# Minibinder mutations against a DUF6922 domain-containing protein

The target was a DUF6922 domain-containing protein from Planctomycetota.

Target sequence: MDSTLPESWRVFFWDYDFASLRQEANRECVIGRMLSHGTWDAIAWTRNTYGDAAIREWILRHEGRCLTSEQLRFWELVLDLPSDAVDAWIAVPERKIWEGTGSA

Starting binder sequence: MSLEEEAFELVVEIAGLIEKEEGSMDKALDIAAKLIKLFKKSKDPDWWKEAMELLKKNVKSDNFYEEAEYLYENR

Here is the predicted structure of the unmutated complex.
Amino acid sequence: MDSTLPESWRVFFWDYDFASLRQEANRECVIGRMLSHGTWDAIAWTRNTYGDAAIREWILRHEGRCLTSEQLRFWELVLDLPSDAVDAWIAVPERKIWEGTGSA
Amino acid sequence: MSLEEEAFELVVEIAGLIEKEEGSMDKALDIAAKLIKLFKKSKDPDWWKEAMELLKKNVKSDNFYEEAEYLYENR
């Protein structure tokens, strides 16, 4: 059974139909929003819910999109991300280009 | 838990305190990344001495240092 998200996280998903979000079915956008906008408690929940390996794969697959340079350097050290990849992602001049189709 | 994993988790706890004290997730993450770098460069007890110096430069709350030291001593 796919869980709904804890109500505490609604504030990070202002642009979604929050009640419709499901933990596994929507894990891609959930991980992304929690990493980019979440408080420290939201980060802890994300680590416990999906695991560090899933977070690492998410960051790599999305090429660091939606994360700040500070966030990327933190995860680089904690998750052992390739330094040359993180350097390249941070060097992108216009980070807003990866906001996508306007979902946030 | 390895000594490296213990240090990483201590840094995570300290980052939570920084966010609470400063109200800034970005600042907490930046300082956390710097602390992890210090640990990888220098090991206990030298890394903690350098870590406290870094925290004093970047966090302006006097009560914070007592809390951080407590976390280190009780890790």

All structures and outcomes below were computed, and none was measured in an experiment.

## The surface around target W40

Trial 1 introduced V12L, E19Q and L29N into the binder. V12 and E19 had both touched and hydrogen-bonded to target W40, with E19 also meeting T39, while L29 lay against target W40, E70, Q71 and F74. The combination was expected to reduce affinity, and the starting sequence remained the working design. The variant could not be placed reliably on the target. Putting a polar asparagine against aromatic rings was a plausible cost, although the mutations were not separated.

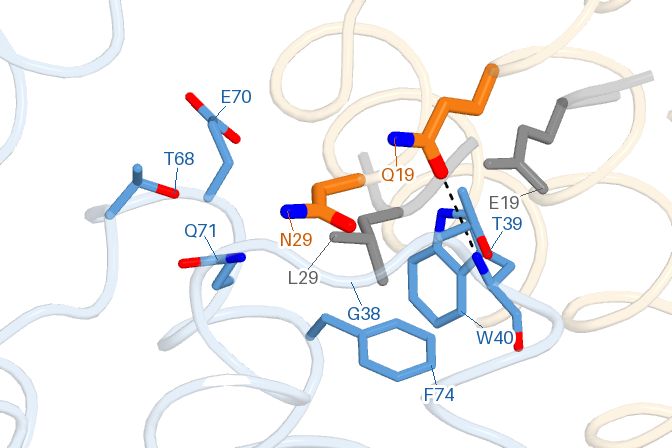
Binder L29N and E19Q near target T39, W40, E70, Q71 and F74, with old side chains in gray, new ones in orange and target residues in blue. Throughout, dashed lines are the polar contacts of just the one model drawn; the text follows the consensus of the predictions, so the two can differ.

Trial 2 combined E9L, E19Q and A32G. Binder E9 had formed a salt bridge with target R47, E19 had bonded to the backbone of target W40, and A32 had touched target F74. Affinity was expected to fall, and no dependable binding arrangement emerged. Leucine cannot pair with arginine's charge, which may have contributed.

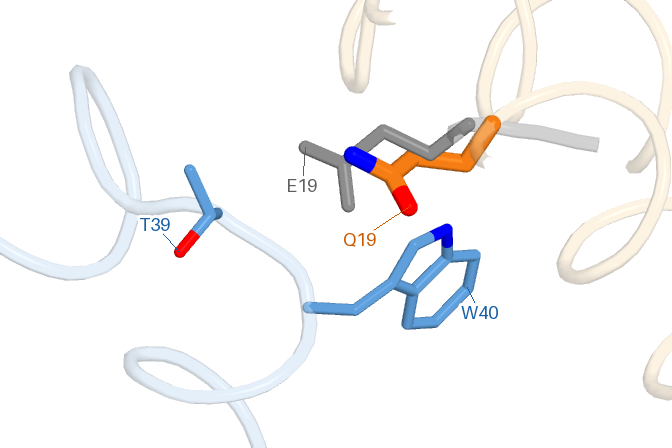
Binder E19Q beside target T39 and W40.

In trial 3, E9D shortened the binder's partner for target R47, and E19K reversed the charge beside target T39 and W40. The pair was expected to reduce affinity, leaving the binder's position uncertain. Aspartate may have fallen short of the arginine, and a lysine side chain cannot accept a hydrogen bond as glutamate does.

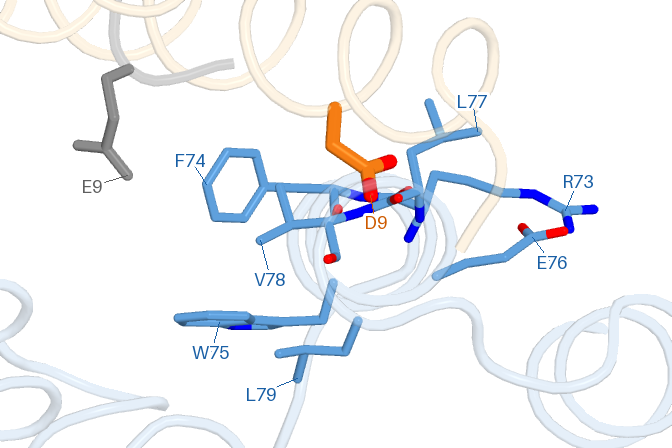
Binder E9D overlaid on the earlier pose, with target residues R73 to L79.

Trial 4 made M25E and A32V on the binder's second helix. M25 had rested against target T39, W40 and I43, and A32 against target F74. Lower affinity was expected, with no reliable model of the complex. Glutamate probably suited this largely nonpolar patch poorly, and branched valine may have crowded the phenylalanine.

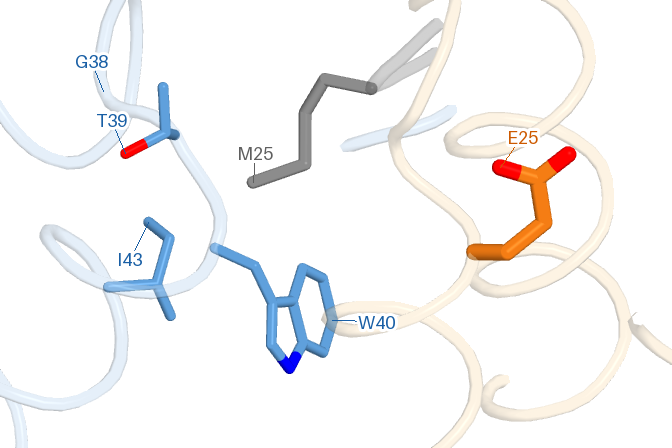
Binder M25E overlaid on the earlier pose, near target T39, W40 and I43.

Trial 5 brought together M1P, E19S and A32G. Binder M1 had no stable target contact, whereas E19 met target T39 and W40, and A32 met target F74. These mutations were expected to reduce affinity and gave no well-defined complex. Serine may have been too short to preserve the bond to the target backbone.

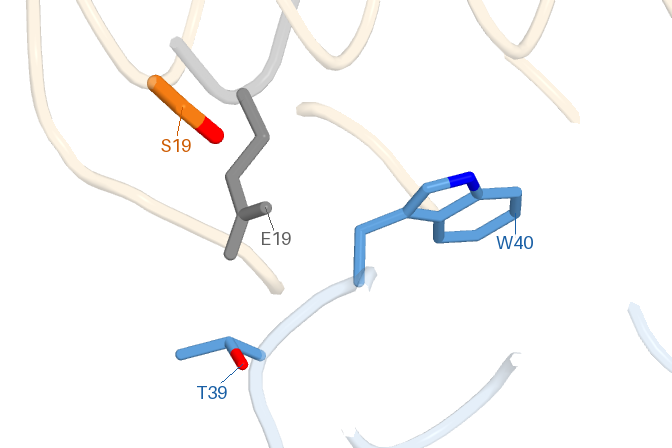
Binder E19S next to target T39 and W40.

## The region of target W40, E70 and L77

Trial 6 tested A15Q, D26A and K37R. Binder A15 had touched target W40, D26 had sat near the like-charged target E70, and K37 had no persistent partner. The expected effect was weaker affinity, and the binding geometry was unresolved. Removing a repulsive charge might have helped, but any benefit was perhaps outweighed by a long, polar glutamine beside the tryptophan.

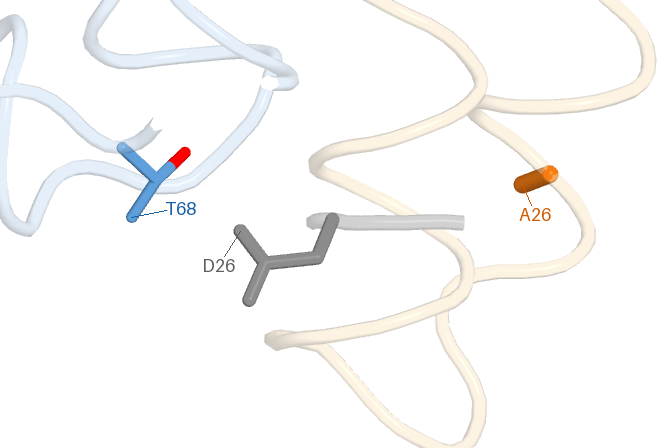
Binder D26A overlaid on the earlier pose, near target T68.

Trial 7 paired E19F, at the binder's hydrogen bond to target W40, with D26P, at the acid near target E70. The pair was expected to reduce affinity, and no trustworthy placement was found. Phenylalanine has no side-chain group to accept that bond, and proline could have disturbed the second helix.

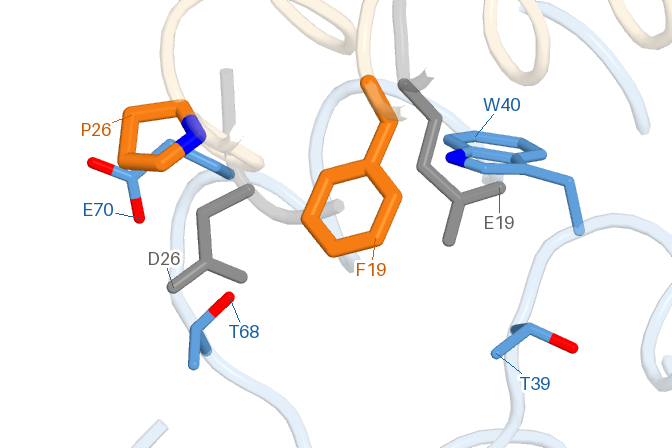
Binder E19F and D26P with target T39, W40, T68 and E70.

Trial 8 comprised A15K, D30E and I36Q. Binder A15 and I36 had made nonpolar contacts with target W40 and L77, respectively, while D30 had no regular contact. A drop in affinity was expected, and the variant lacked a clear binding mode. Both nonpolar contacts had been handed to polar side chains, a likely mismatch.

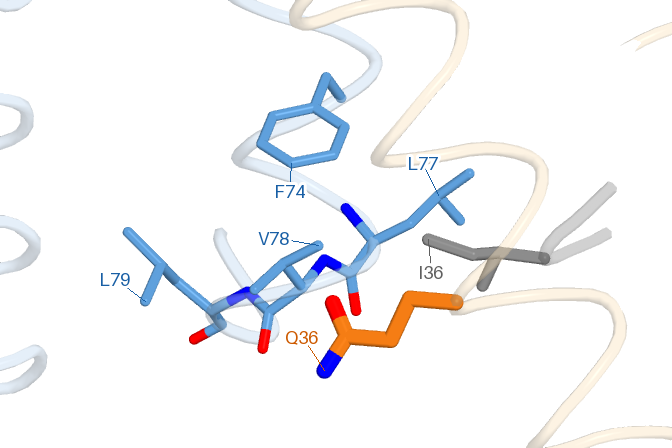
Binder I36Q overlaid on the earlier pose, near target F74, L77 and V78.

In trial 9, E19Q neutralized the binder residue beside target T39 and W40, and A32W enlarged the one touching target F74. This was expected to reduce affinity, with the complex poorly determined. Tryptophan may not have fitted where alanine already reached the target. E19Q had again appeared only alongside other mutations, so its own effect stayed unknown.

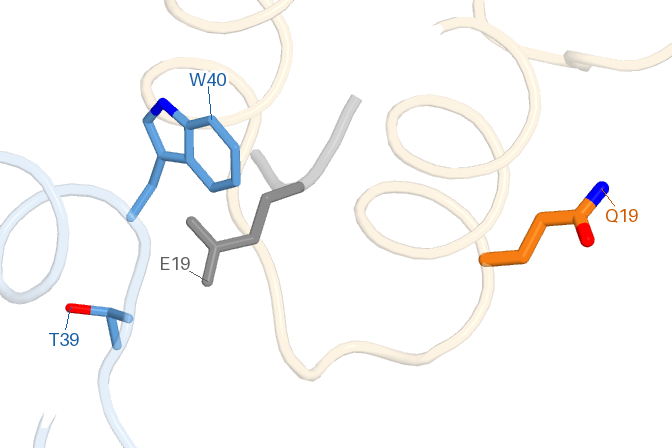
Binder E19Q overlaid on the earlier pose, beside target T39 and W40.

## The first binder helix, from target R47 to W40

Trial 10 applied E9L, A15Q and D26K to binder residues that had paired with target R47, touched target W40 and neighbored target E70, respectively. Affinity was expected to decline, and no convincing pose resulted. Lysine offered a complementary charge for E70, but apparently could not offset losing the salt bridge and enlarging residue 15.

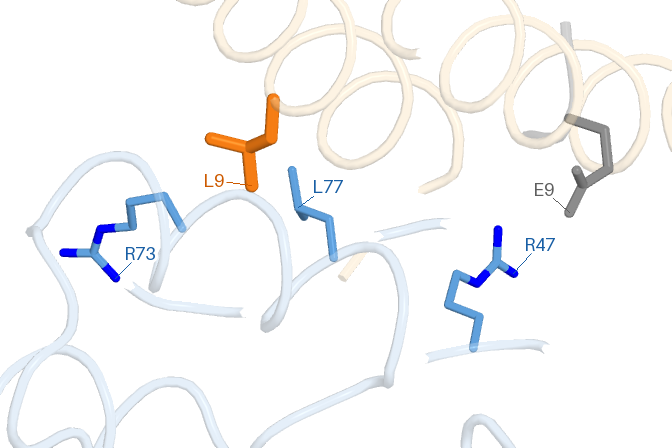
Binder E9L overlaid on the earlier pose, with target R47, R73 and L77.

Trial 11 combined E9I, at the salt bridge to target R47, with D30A, at a binder position without a lasting contact. The mutations were expected to reduce affinity, and the binder could not be positioned with confidence. Since only E9 had engaged the target, loss of its charge was the likelier cause.

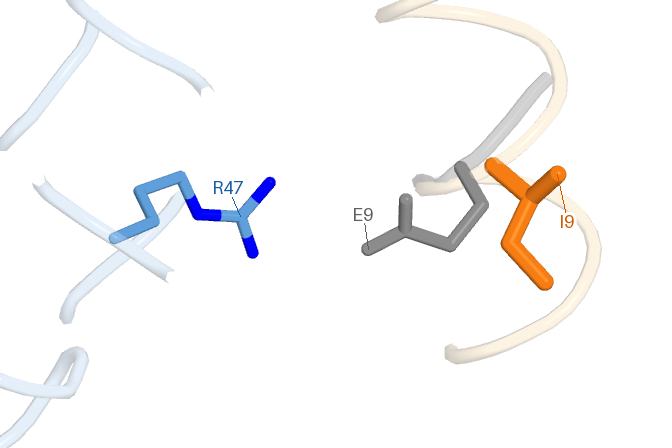
Binder E9I overlaid on the earlier pose, near target R47.

Trial 12 introduced F8Y, E9D and K37E. Binder F8 had only grazed target L77, E9 had paired with target R47, and K37 had no consistent contact. The variant was expected to have lower affinity and had no dependable orientation. As in trial 3, retaining a negative charge on a shorter side chain may have been insufficient.

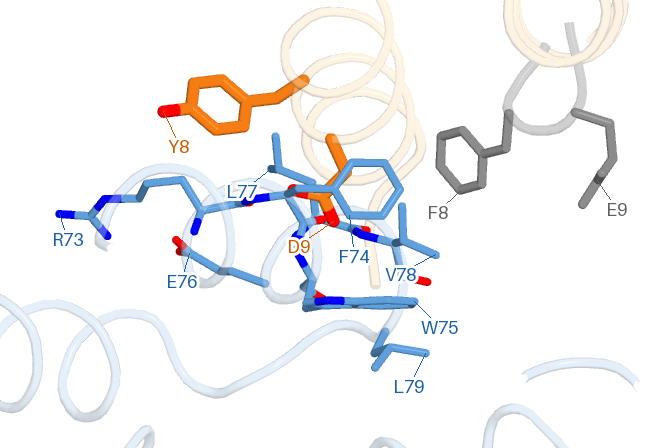
Binder F8Y and E9D overlaid on the earlier pose, with target residues R73 to L79.

Trial 13 made F8M and A15G, where the binder had brushed target L77 and rested against target W40. Together they were expected to reduce affinity, and the modelled association was uncertain. Both trimmed nonpolar surface with nothing added to compensate, but these modest contacts did not clearly explain the result.

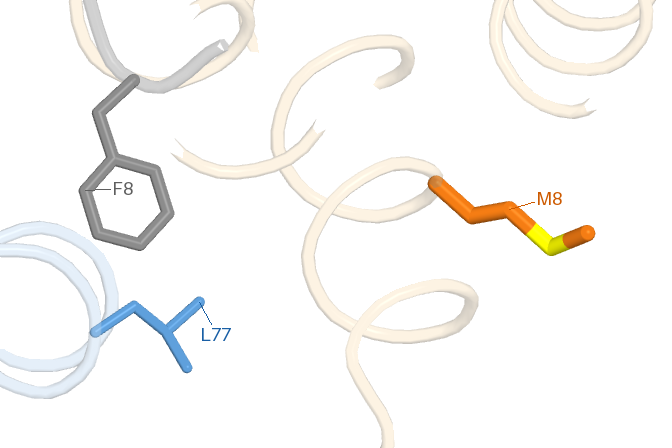
Binder F8M overlaid on the earlier pose, near target L77.

Trial 14 paired V12M with K37R. Binder V12 had contacted target W40 and made a backbone hydrogen bond with it, while K37 had not engaged the target steadily. The pair was expected to enhance affinity greatly, and both mutations entered the working design. M12 kept the W40 interactions and also reached target F74, and R37 lay against target L77. Long, flexible methionine probably bridged the aromatic rings better than valine. K37R had also been present in trial 6, which made M12 the more likely contributor, though neither was tested alone.

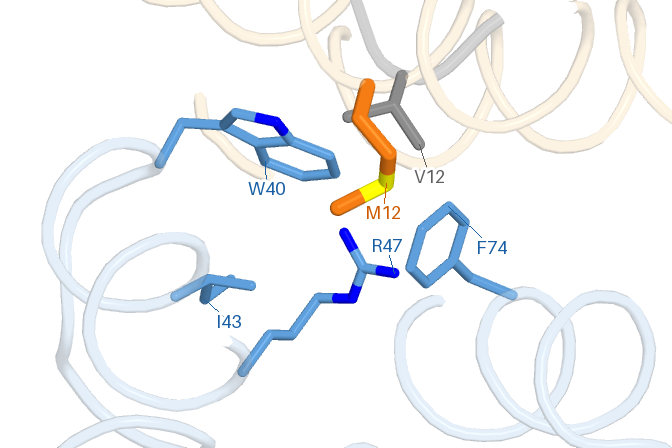
Binder V12M among target W40, I43, R47 and F74.

## The helix pair across target W40 and F74

Trial 15 added M25T and R37W to the new working design, in which M25 touched target T39, W40 and I43, and R37 touched target L77. Affinity was expected to decrease, so neither was kept. W37 still met L77, but T25 retained only T39, and binder D26 no longer sat near target E70. Threonine was probably too short to cover the nonpolar patch, consistent with trial 4 in favoring methionine there.

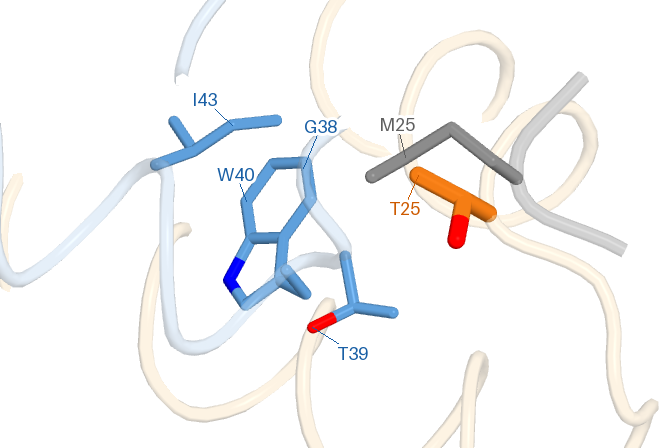
Binder M25T near target T39, W40 and I43.

Trial 16 combined A15G, L29Y and A32G. In the working design, A15 touched target W40, L29 lay against target W40, Q71 and F74, and A32 met target F74. A large enhancement of affinity was expected, and all three mutations were carried forward. Y29 kept leucine's partners and added target I43 and E70, while the glycines only skimmed W40 and F74. Binder M12 gained target I43, A44 and R47, although binder F8, E19 and M25 lost contact with target R47, T39 and I43, respectively.

Tyrosine's broad ring probably filled the space between the target's aromatic residues, and the glycines may have let the helices settle closer. Each glycine had appeared earlier in variants with lower expected affinity, so any benefit seemed to depend on the surrounding residues.

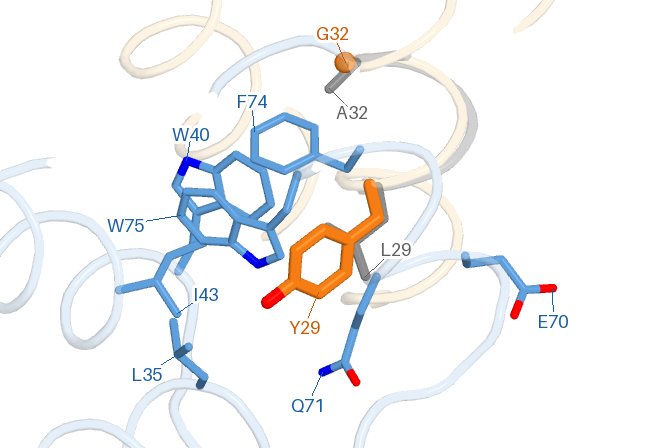
Binder L29Y and A32G with target W40, I43, E70, Q71 and F74.

Trial 17 tested G15P and D26S. Binder G15 had been in slight contact with target W40, and D26 lay near the like charge of target E70. The pair was expected to reduce affinity sharply and was not retained. P15 pressed against W40 and S26 hardly met E70. Binder E19 and A28 lost their packing with W40, while M12 exchanged target A44 for V78. Proline may have distorted the first helix and shifted the fit around the tryptophan.

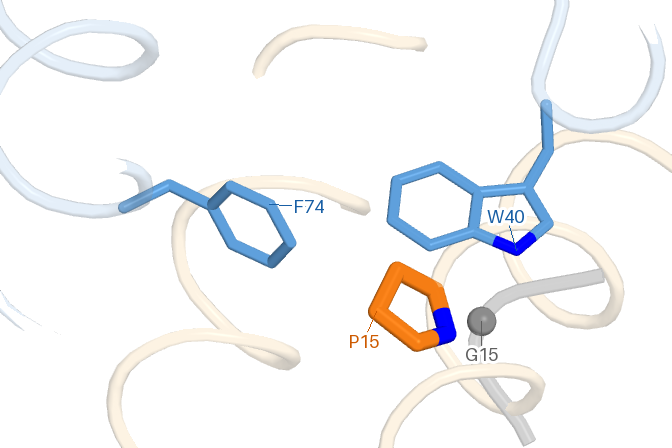
Binder G15P beside target W40 and F74.

Trial 18 made F8H, Y29W and A33R. Binder F8 had rested on target V78, Y29 had spanned target W40, I43, E70, Q71 and F74, and A33 had lightly touched target R73, F74 and L77. Much weaker affinity was expected, and the working design stood. H8 kept V78, W29 traded target E70 for W75, and R33 lay against target R73 and F74. The E9 salt bridge to target R47 disappeared, as did the contact of I36 with target F74. The bulkier residues may have displaced the binder, and R33 also brought a positive charge beside a target arginine.

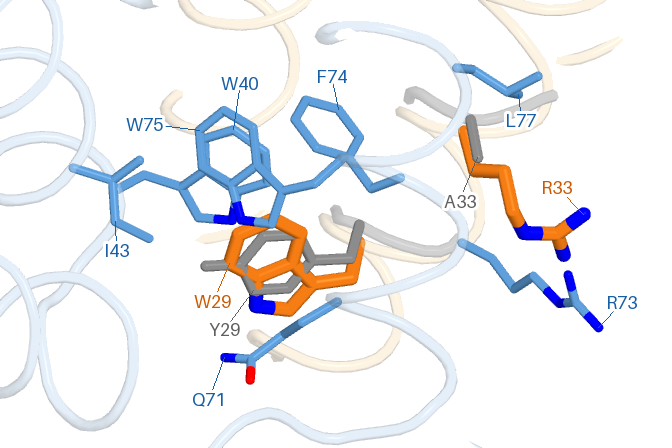
Binder Y29W and A33R with target W40, Q71, R73, F74 and W75.

## What the target wants from a binder

The best design overall came from trial 16 and carried V12M, A15G, L29Y, A32G and K37R. Its interface was predicted with confidence, and its expected affinity was far above that of the start.

Final binder sequence: MSLEEEAFELVMEIGGLIEKEEGSMDKAYDIGAKLIRLFKKSKDPDWWKEAMELLKKNVKSDNFYEEAEYLYENR

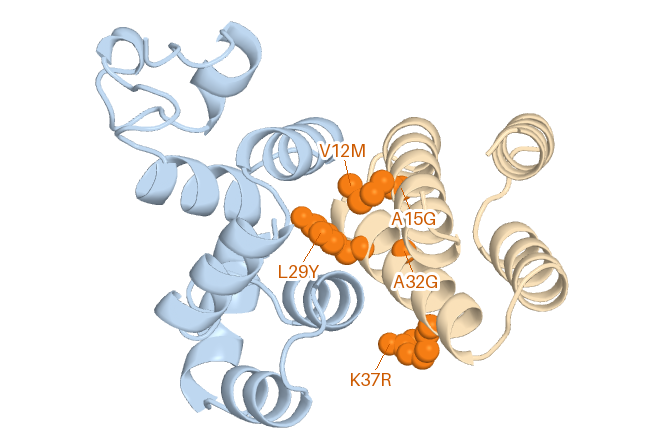
The whole final complex, with the target in pale blue, the binder in pale orange and side chains differing from the start as orange spheres.

The predictions favored close coverage of target W40, I43 and F74 by a flexible methionine at binder position 12 and a tyrosine at 29, with small residues at 15 and 32. Binder M25 and A28 added nonpolar contact with W40. Along the edge, binder F8 met target V78, while binder I36 and K40 covered target L77, which R37 no longer clearly contacted. Glutamates were favored at binder position 9, for the salt bridge to target R47, and at 19, for the hydrogen bond to the W40 backbone.

The predictions disfavored combinations that replaced either glutamate, put proline in the helices, enlarged positions 15 or 32, placed asparagine or tryptophan at 29, or made positions 25 or 36 polar. No variant that removed the like charge between binder D26 and target E70 by mutation was expected to enhance affinity. Because every trial changed several residues, these preferences remained inferences from combinations.